User: The target is an iron-sulfur cluster biosynthesis family protein from Paenibacillus.

Target sequence, possibly a single domain: MHIQITDLAAQRLTESLNDQPGYFKVFYDMEGCGCNGIVVLLIVDEPAALDEQIETNLVPFYVDPKHQLNLESSMKLDSQANYSAYTLSSDSGVISSNLRLRDARAAAVGTASASDACML

Starting nanobody, numbered sequentially along the chain: QVQLQESGGGLVQSGGSLRLSCAASRNISEFFIMGWYRQAPGNQRELVASIIYGNATKYVDSVKGRFTISRDIAENTVYLQMNSLNPEDTAVYYCKGVEIKRDRFEAYWGKGTQVTVSS

All structures and verdicts on binding here are predictions, with no experiment behind them.

With the starting nanobody as the reference, what does p.Phe105Leu do?

Expert: Predicted affinity decreases sharply. The binder's Phe105, in CDR3, rests against a hydrophobic patch formed by target Thr14, Leu17, Phe24, Leu58 and Val59. With leucine, no reliable binding arrangement emerges. The smaller side chain probably fills the patch less well than the flat aromatic ring.

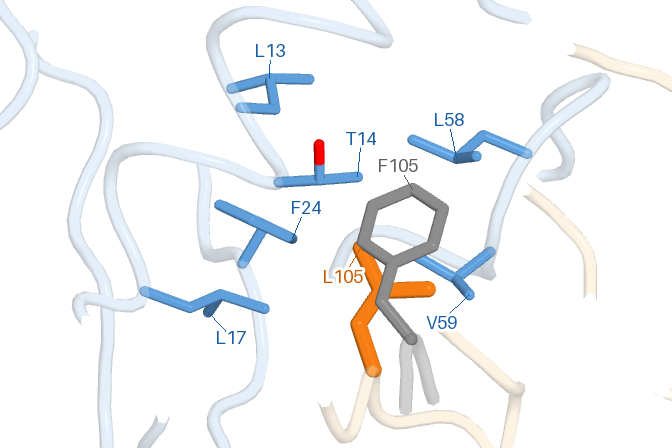
Binder edit p.Phe105Leu near target Leu17, Phe24 and Val59, with the old side chain gray, the new one orange and target residues blue. Only one of the repeated predictions is pictured each time, with dashes for its possible hydrogen bonds; only those that persist from model to model count as bonds in the text.

User: What about p.Tyr53Trp, p.Ile100Phe and p.Arg104Lys together?

Expert: This mutant is a far poorer predicted binder. In the reference, Tyr53 of CDR2 grazes target Asp7, while in CDR3 Ile100 lies against target Leu58 and Val59, and Arg104 against target Tyr23. The mutant's placement is uncertain. Bulkier rings may crowd the interface, but no individual edit can be blamed.

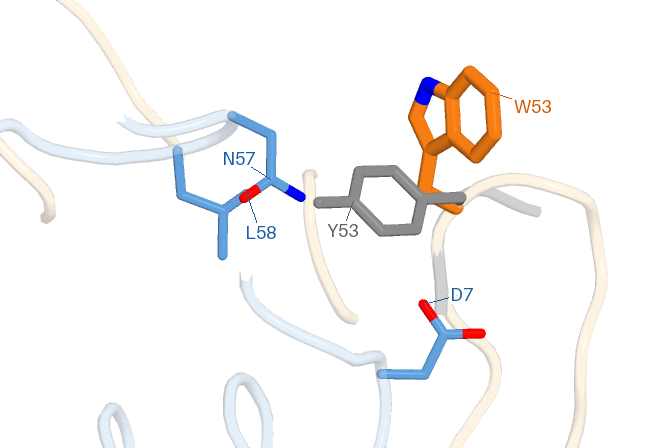
Edit p.Tyr53Trp, overlaid on the reference pose, near target Asp7, Asn57 and Leu58.

User: And p.Tyr53Glu alone?

Expert: It comes out far behind in the prediction, with no dependable pose. The tyrosine's faint contact hardly explains so large a loss. Glutamate might be repelled by target Asp7, or the ring might help shape the binder's own loop.

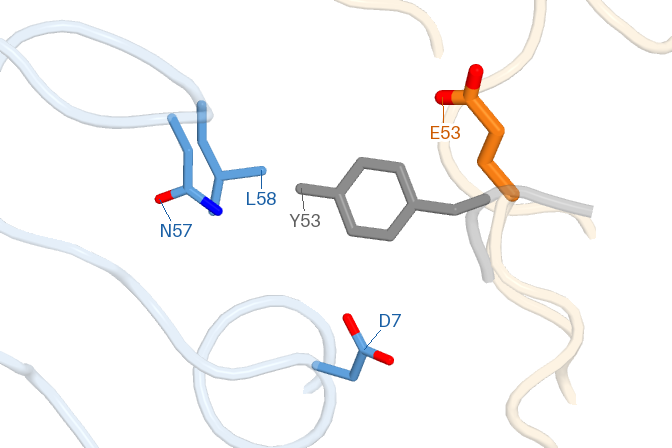
Edit p.Tyr53Glu beside target Asp7, Asn57 and Leu58.

User: How does p.Phe105Trp fare?

Expert: Predicted affinity is much lower, and the nanobody finds no convincing position. Tryptophan remains aromatic, but its double ring may be too large for the space phenylalanine occupies among target Thr14, Leu17 and Val59. Shape seems to matter as well as hydrophobicity.

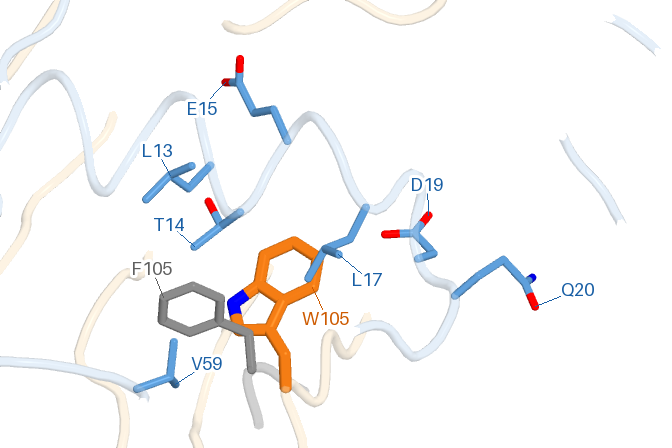
Edit p.Phe105Trp, overlaid on the reference pose, near target Thr14, Leu17 and Val59.

User: What happens with p.Arg104Gln?

Expert: Predicted affinity increases, and this mutant becomes the reference. Glutamine keeps arginine's contact with target Tyr23 and adds a hydrogen bond to the backbone of target Gly22. A shorter, neutral amide seems well suited to reaching this loop. The gain comes even though binder Lys96 loses its salt bridge to target Asp19.

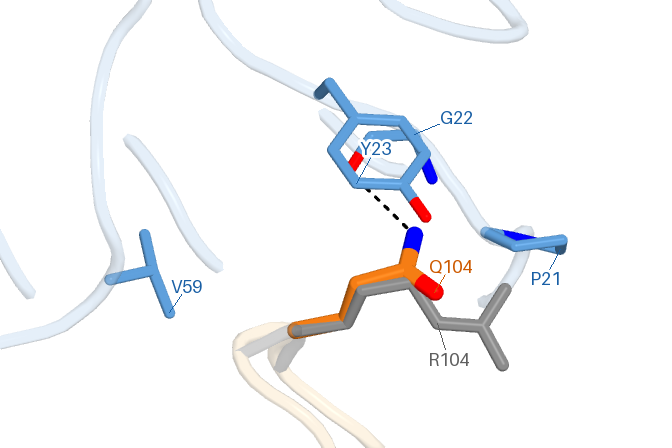
Edit p.Arg104Gln beside target Gly22 and Tyr23.

User: On that background, what does p.Ile52Phe do?

Expert: It makes a better predicted binder. Ile52, in CDR2, lies against target Asp7, and phenylalanine reaches both Asp7 and Gln11, a helical turn further along. The broad ring probably covers more of the helix face, since even polar side chains offer carbon atoms to rest on. The reference now carries Phe52 and Gln104.

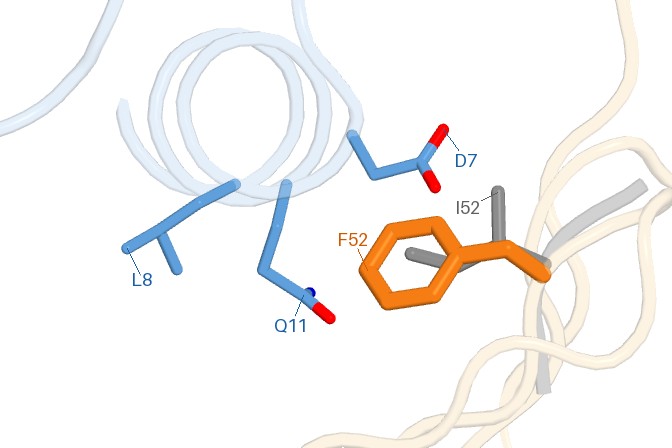
Edit p.Ile52Phe beside target Asp7, Leu8 and Gln11.

User: What about combining p.Lys58Leu, p.Asp103Gly and p.Phe105Leu?

Expert: Predicted affinity is essentially unchanged, so the reference stays. In CDR2, leucine replaces a lysine with no consistent contact and meets target Leu8 and Gln11, but binder Ile33 and Phe52 both lose Gln11. In CDR3, Asp103 sits against target Pro60, whereas glycine only brushes Val59 and Pro60. Leu105 keeps the hydrophobic patch except for target Phe24.

Leucine at 105 is therefore tolerated in some settings. The added packing or a more flexible loop could compensate, though the earlier edits also distinguish this mutant from p.Phe105Leu alone.

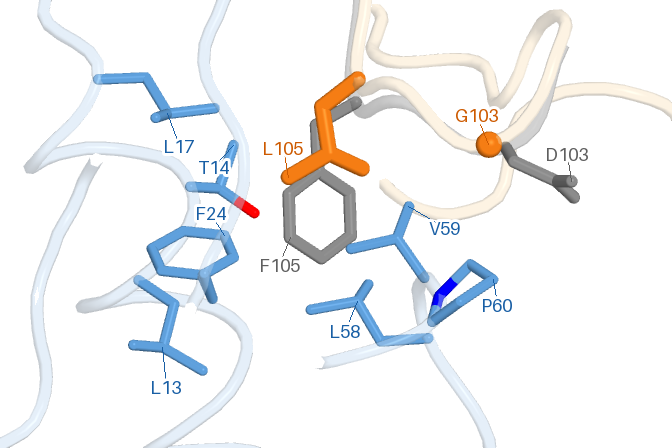
Edits p.Phe105Leu and p.Asp103Gly near target Leu17, Phe24, Val59 and Pro60.

User: How does p.Phe32Pro compare?

Expert: It is far inferior by the score. Phe32, in CDR1, leans on target Thr14 and Leu58, and the proline mutant cannot be placed reliably. Proline removes the aromatic ring and restricts the backbone, and either change could be responsible.

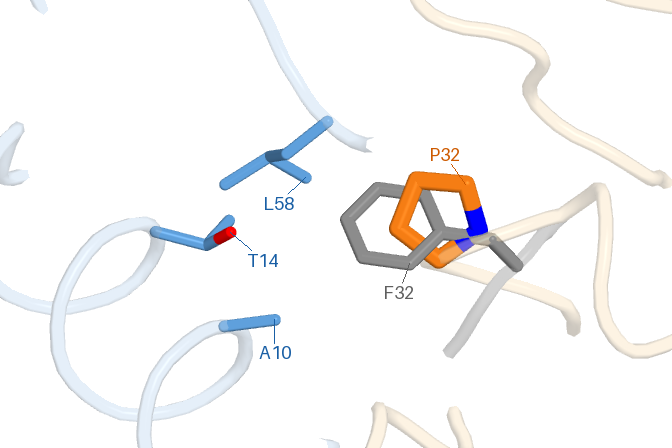
Edit p.Phe32Pro near target Ala10, Thr14 and Leu58.

User: And p.Phe105Gly?

Expert: Predicted affinity decreases steeply, with no credible pose. Glycine has no side chain to offer target Leu17, Phe24 and their neighbors, so the hydrophobic patch is presumably left uncovered. It may also loosen CDR3.

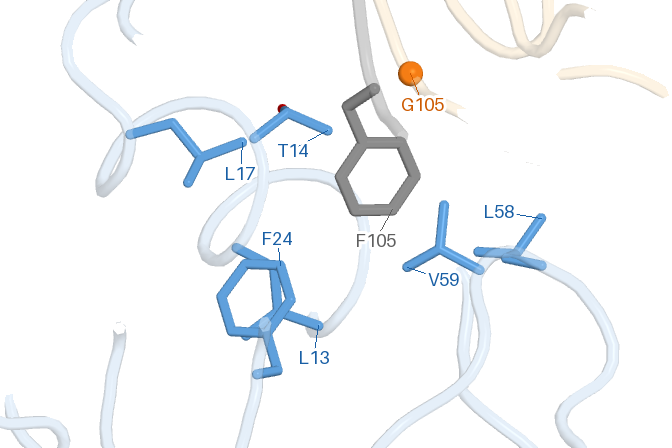
Edit p.Phe105Gly, overlaid on the reference pose, near target Leu17, Phe24 and Val59.

User: What comes of p.Ile33Asp, p.Glu99Leu and p.Phe105Leu?

Expert: The mutant comes out far behind in the prediction, and its position is unresolved. In the reference, Ile33 of CDR1 touches target Ala10 and Gln11, while Glu99 of CDR3 has no lasting contact. Burying aspartate's charge against the helix could be costly, and the ring at 105 is gone too, but these effects cannot be separated.

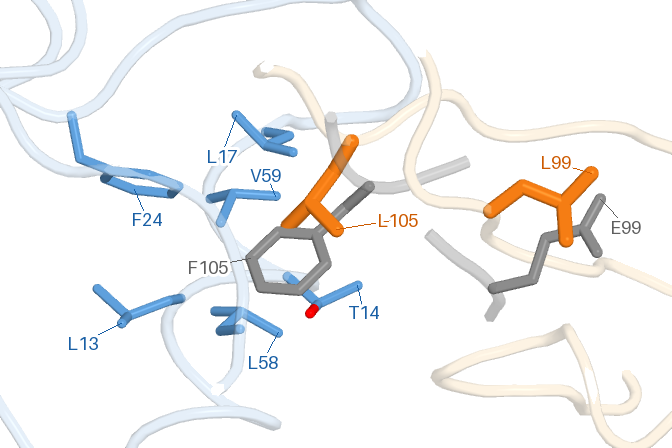
Edits p.Phe105Leu and p.Glu99Leu, with target Thr14, Leu17, Phe24 and Leu58.

User: What about p.Ile100Tyr, p.Gln104Tyr and p.Phe105Val?

Expert: Together they give a much poorer predicted binder, without a trustworthy pose. Tyrosine adds bulk where Ile100 meets target Leu58 and Val59, the second tyrosine removes the amide that bonds to target Gly22, and valine has less reach into the patch than Phe105. Any of these could contribute.

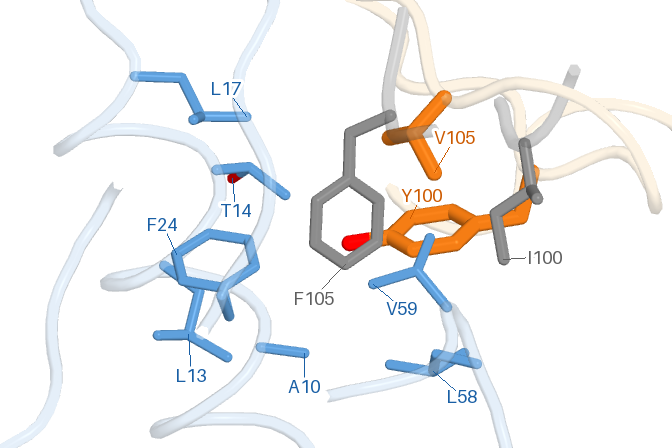
Edits p.Phe105Val and p.Ile100Tyr, overlaid on the reference pose, near target Phe24, Leu58 and Val59.

User: What is the effect of p.Phe32Ala?

Expert: Predicted affinity is far lower, and no clear binding mode appears. Alanine lacks proline's backbone constraint, so the shared outcome points toward loss of the ring. A methyl group is probably too short to replace phenylalanine's contact with target Thr14 and Leu58.

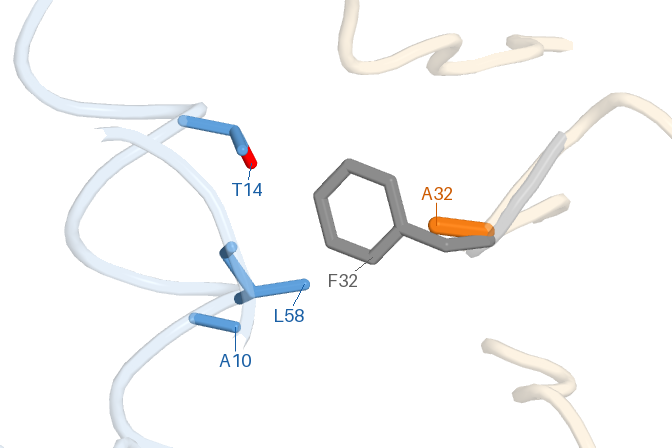
Edit p.Phe32Ala near target Ala10, Thr14 and Leu58.

User: And p.Asp103Tyr?

Expert: By the score it is greatly inferior. The reference's Asp103 rests on target Pro60, while the tyrosine mutant has no settled pose. Since glycine is tolerated here in one combination, excess bulk or a distorted loop seems a likelier cause than the missing charge.

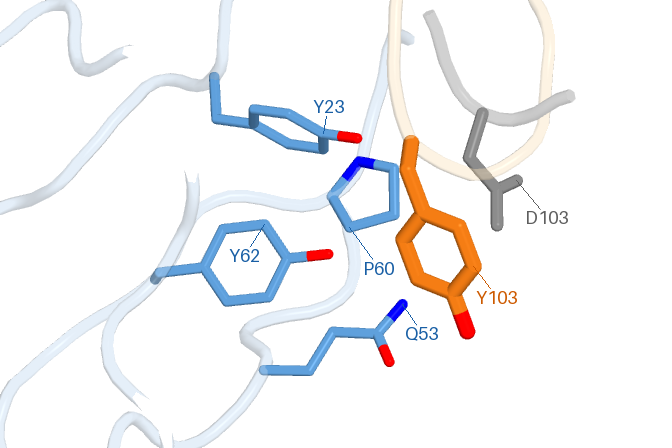
Edit p.Asp103Tyr near target Tyr23, Pro60 and Tyr62.

User: How do p.Ser50Asn, p.Phe52Arg and p.Ala107Pro do together?

Expert: Predicted affinity decreases heavily, and the complex cannot be modelled with confidence. In the reference, Ser50 of CDR2 hydrogen-bonds to target Gln11, Phe52 covers target Asp7 and Gln11, and Ala107 of CDR3 skims target Asp19. Asparagine may overfill the serine's space, arginine gives up the ring, and proline may bend CDR3. Their separate effects are unknown.

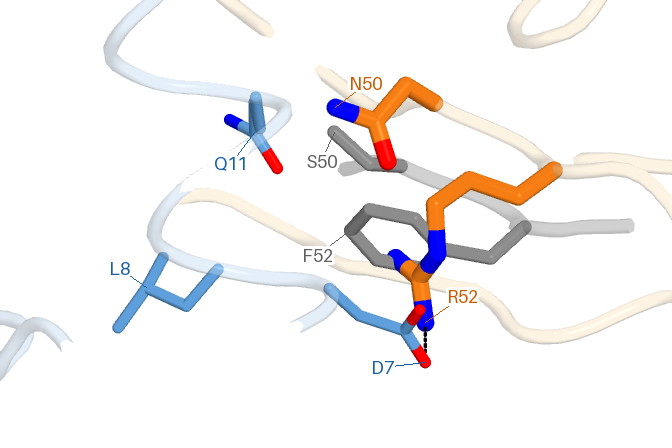
Edits p.Phe52Arg and p.Ser50Asn beside target Asp7, Leu8 and Gln11.

User: What does p.Phe105Ile do?

Expert: It yields a much poorer predicted binder. Isoleucine still touches target Thr14, Leu17, Leu58 and Val59, but misses Phe24, and binder Gln104 loses its hydrogen bond to target Gly22. A side chain that branches close to the backbone may both underfill the patch and shift its neighbor.

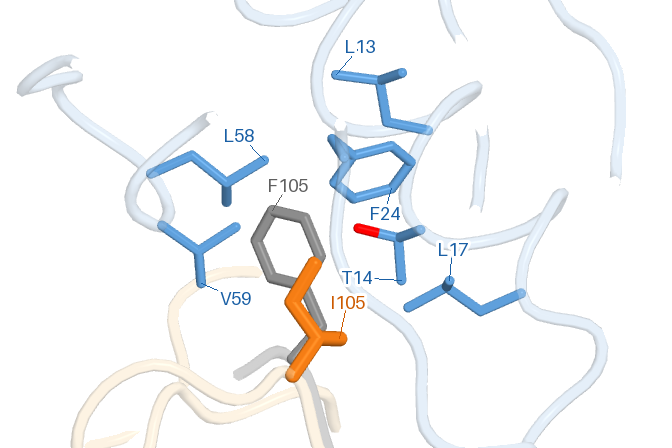
Edit p.Phe105Ile among target Thr14, Leu17, Phe24, Leu58 and Val59.

User: What about p.Phe32Tyr, p.Ala56Ser and p.Ala107Ser?

Expert: This mutant comes out ahead in the prediction and becomes the reference, with all three edits retained. Tyr32 keeps a ring against target Leu58, trades contact with Thr14 for Ala10, and hydrogen-bonds to target Asp7. In CDR2, Ser56 also bonds to Asp7, which alanine only grazes. Ser107 stays as marginal to target Asp19 as alanine is, and binder Ile33 loses contact with target Gln11.

Hydroxyl groups are good donors to a carboxylate, so the bonds to Asp7 plausibly explain the gain, though no edit is isolated.

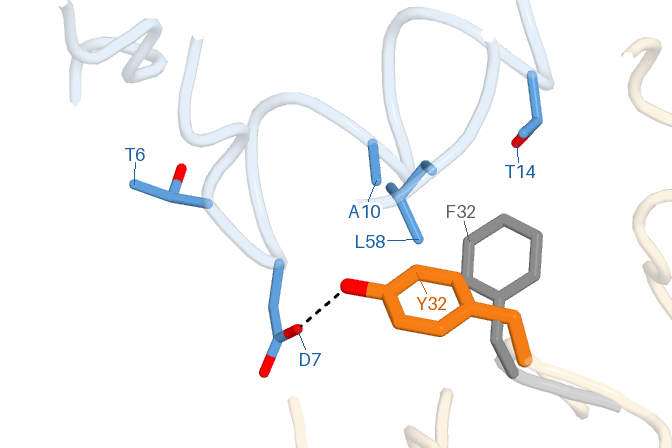
Edit p.Phe32Tyr near target Asp7, Ala10, Thr14 and Leu58.

User: And p.Asp103Gly, p.Gln104Leu and p.Phe105Leu on that reference?

Expert: Predicted affinity is lower, so the reference stands. Leu105 reaches the same target residues as phenylalanine, including Phe24, but Gly103 only skirts target Tyr23, Val59 and Pro60. Leu104 keeps contact with Tyr23, yet its side chain cannot hydrogen-bond to Gly22. Binder Tyr32 also loses its bond to target Asp7 and its contact with Ala10. The lost hydrogen bonds may account for the decline, though it cannot be assigned to one edit.

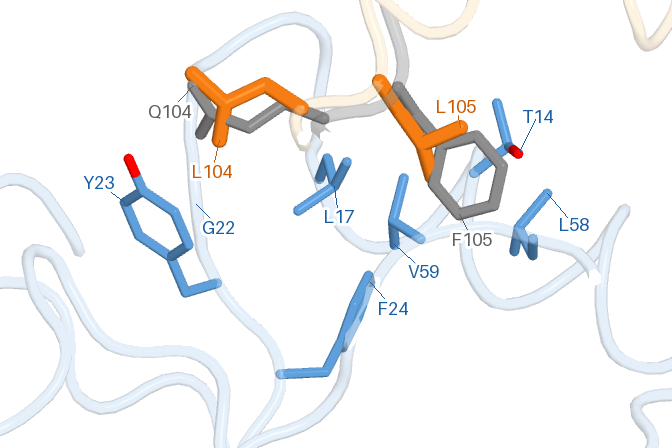
Edits p.Phe105Leu and p.Gln104Leu near target Gly22, Tyr23, Phe24 and Val59.

User: Which design is best overall, and what does this target want from a binder?

Expert: The best carries p.Phe32Tyr, p.Ile52Phe, p.Ala56Ser, p.Arg104Gln and p.Ala107Ser. It is a far better predicted binder than the starting nanobody, with a confidently modelled interface.

Its sequence: QVQLQESGGGLVQSGGSLRLSCAASRNISEFYIMGWYRQAPGNQRELVASIFYGNSTKYVDSVKGRFTISRDIAENTVYLQMNSLNPEDTAVYYCKGVEIKRDQFESYWGKGTQVTVSS

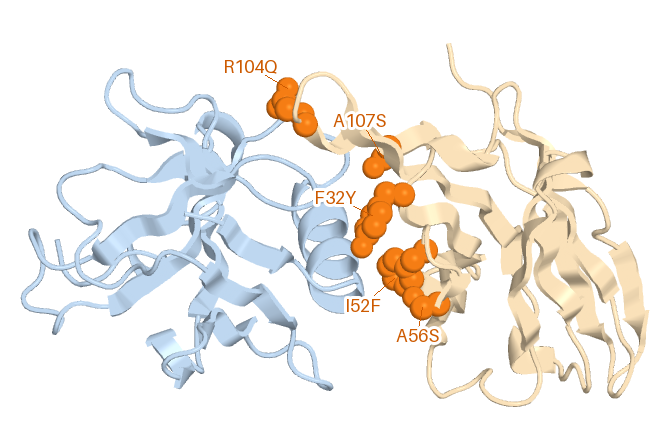
The whole final complex, with the target pale blue, the binder pale orange and side chains that differ from the start as orange spheres.

The predictions favor phenylalanine at binder position 105, covering target Thr14, Leu17, Phe24, Leu58 and Val59, flanked by Val98 and Ile100. Leucine is tolerated only in some combinations. Nearby, they favor a neutral amide at 104 for the backbone of target Gly22, and Asp103 remains against Pro60.

Along the target's helix, they favor aromatic rings at binder positions 32 and 52, with the hydroxyls of Tyr32 and Ser56 directed at target Asp7. The model also retains hydrogen bonds from binder Ser50 to target Gln11, from framework Tyr37 to Gln11 and Glu15, and from framework Trp109 to Asp19, although no single edit tests them.

The predictions disfavor glycine, isoleucine or tryptophan at binder position 105, alanine or proline at 32, glutamate at 53 and tyrosine at 103. Overall, they favor keeping a closely fitting hydrophobic core and adding neutral hydrogen-bond donors around its edges.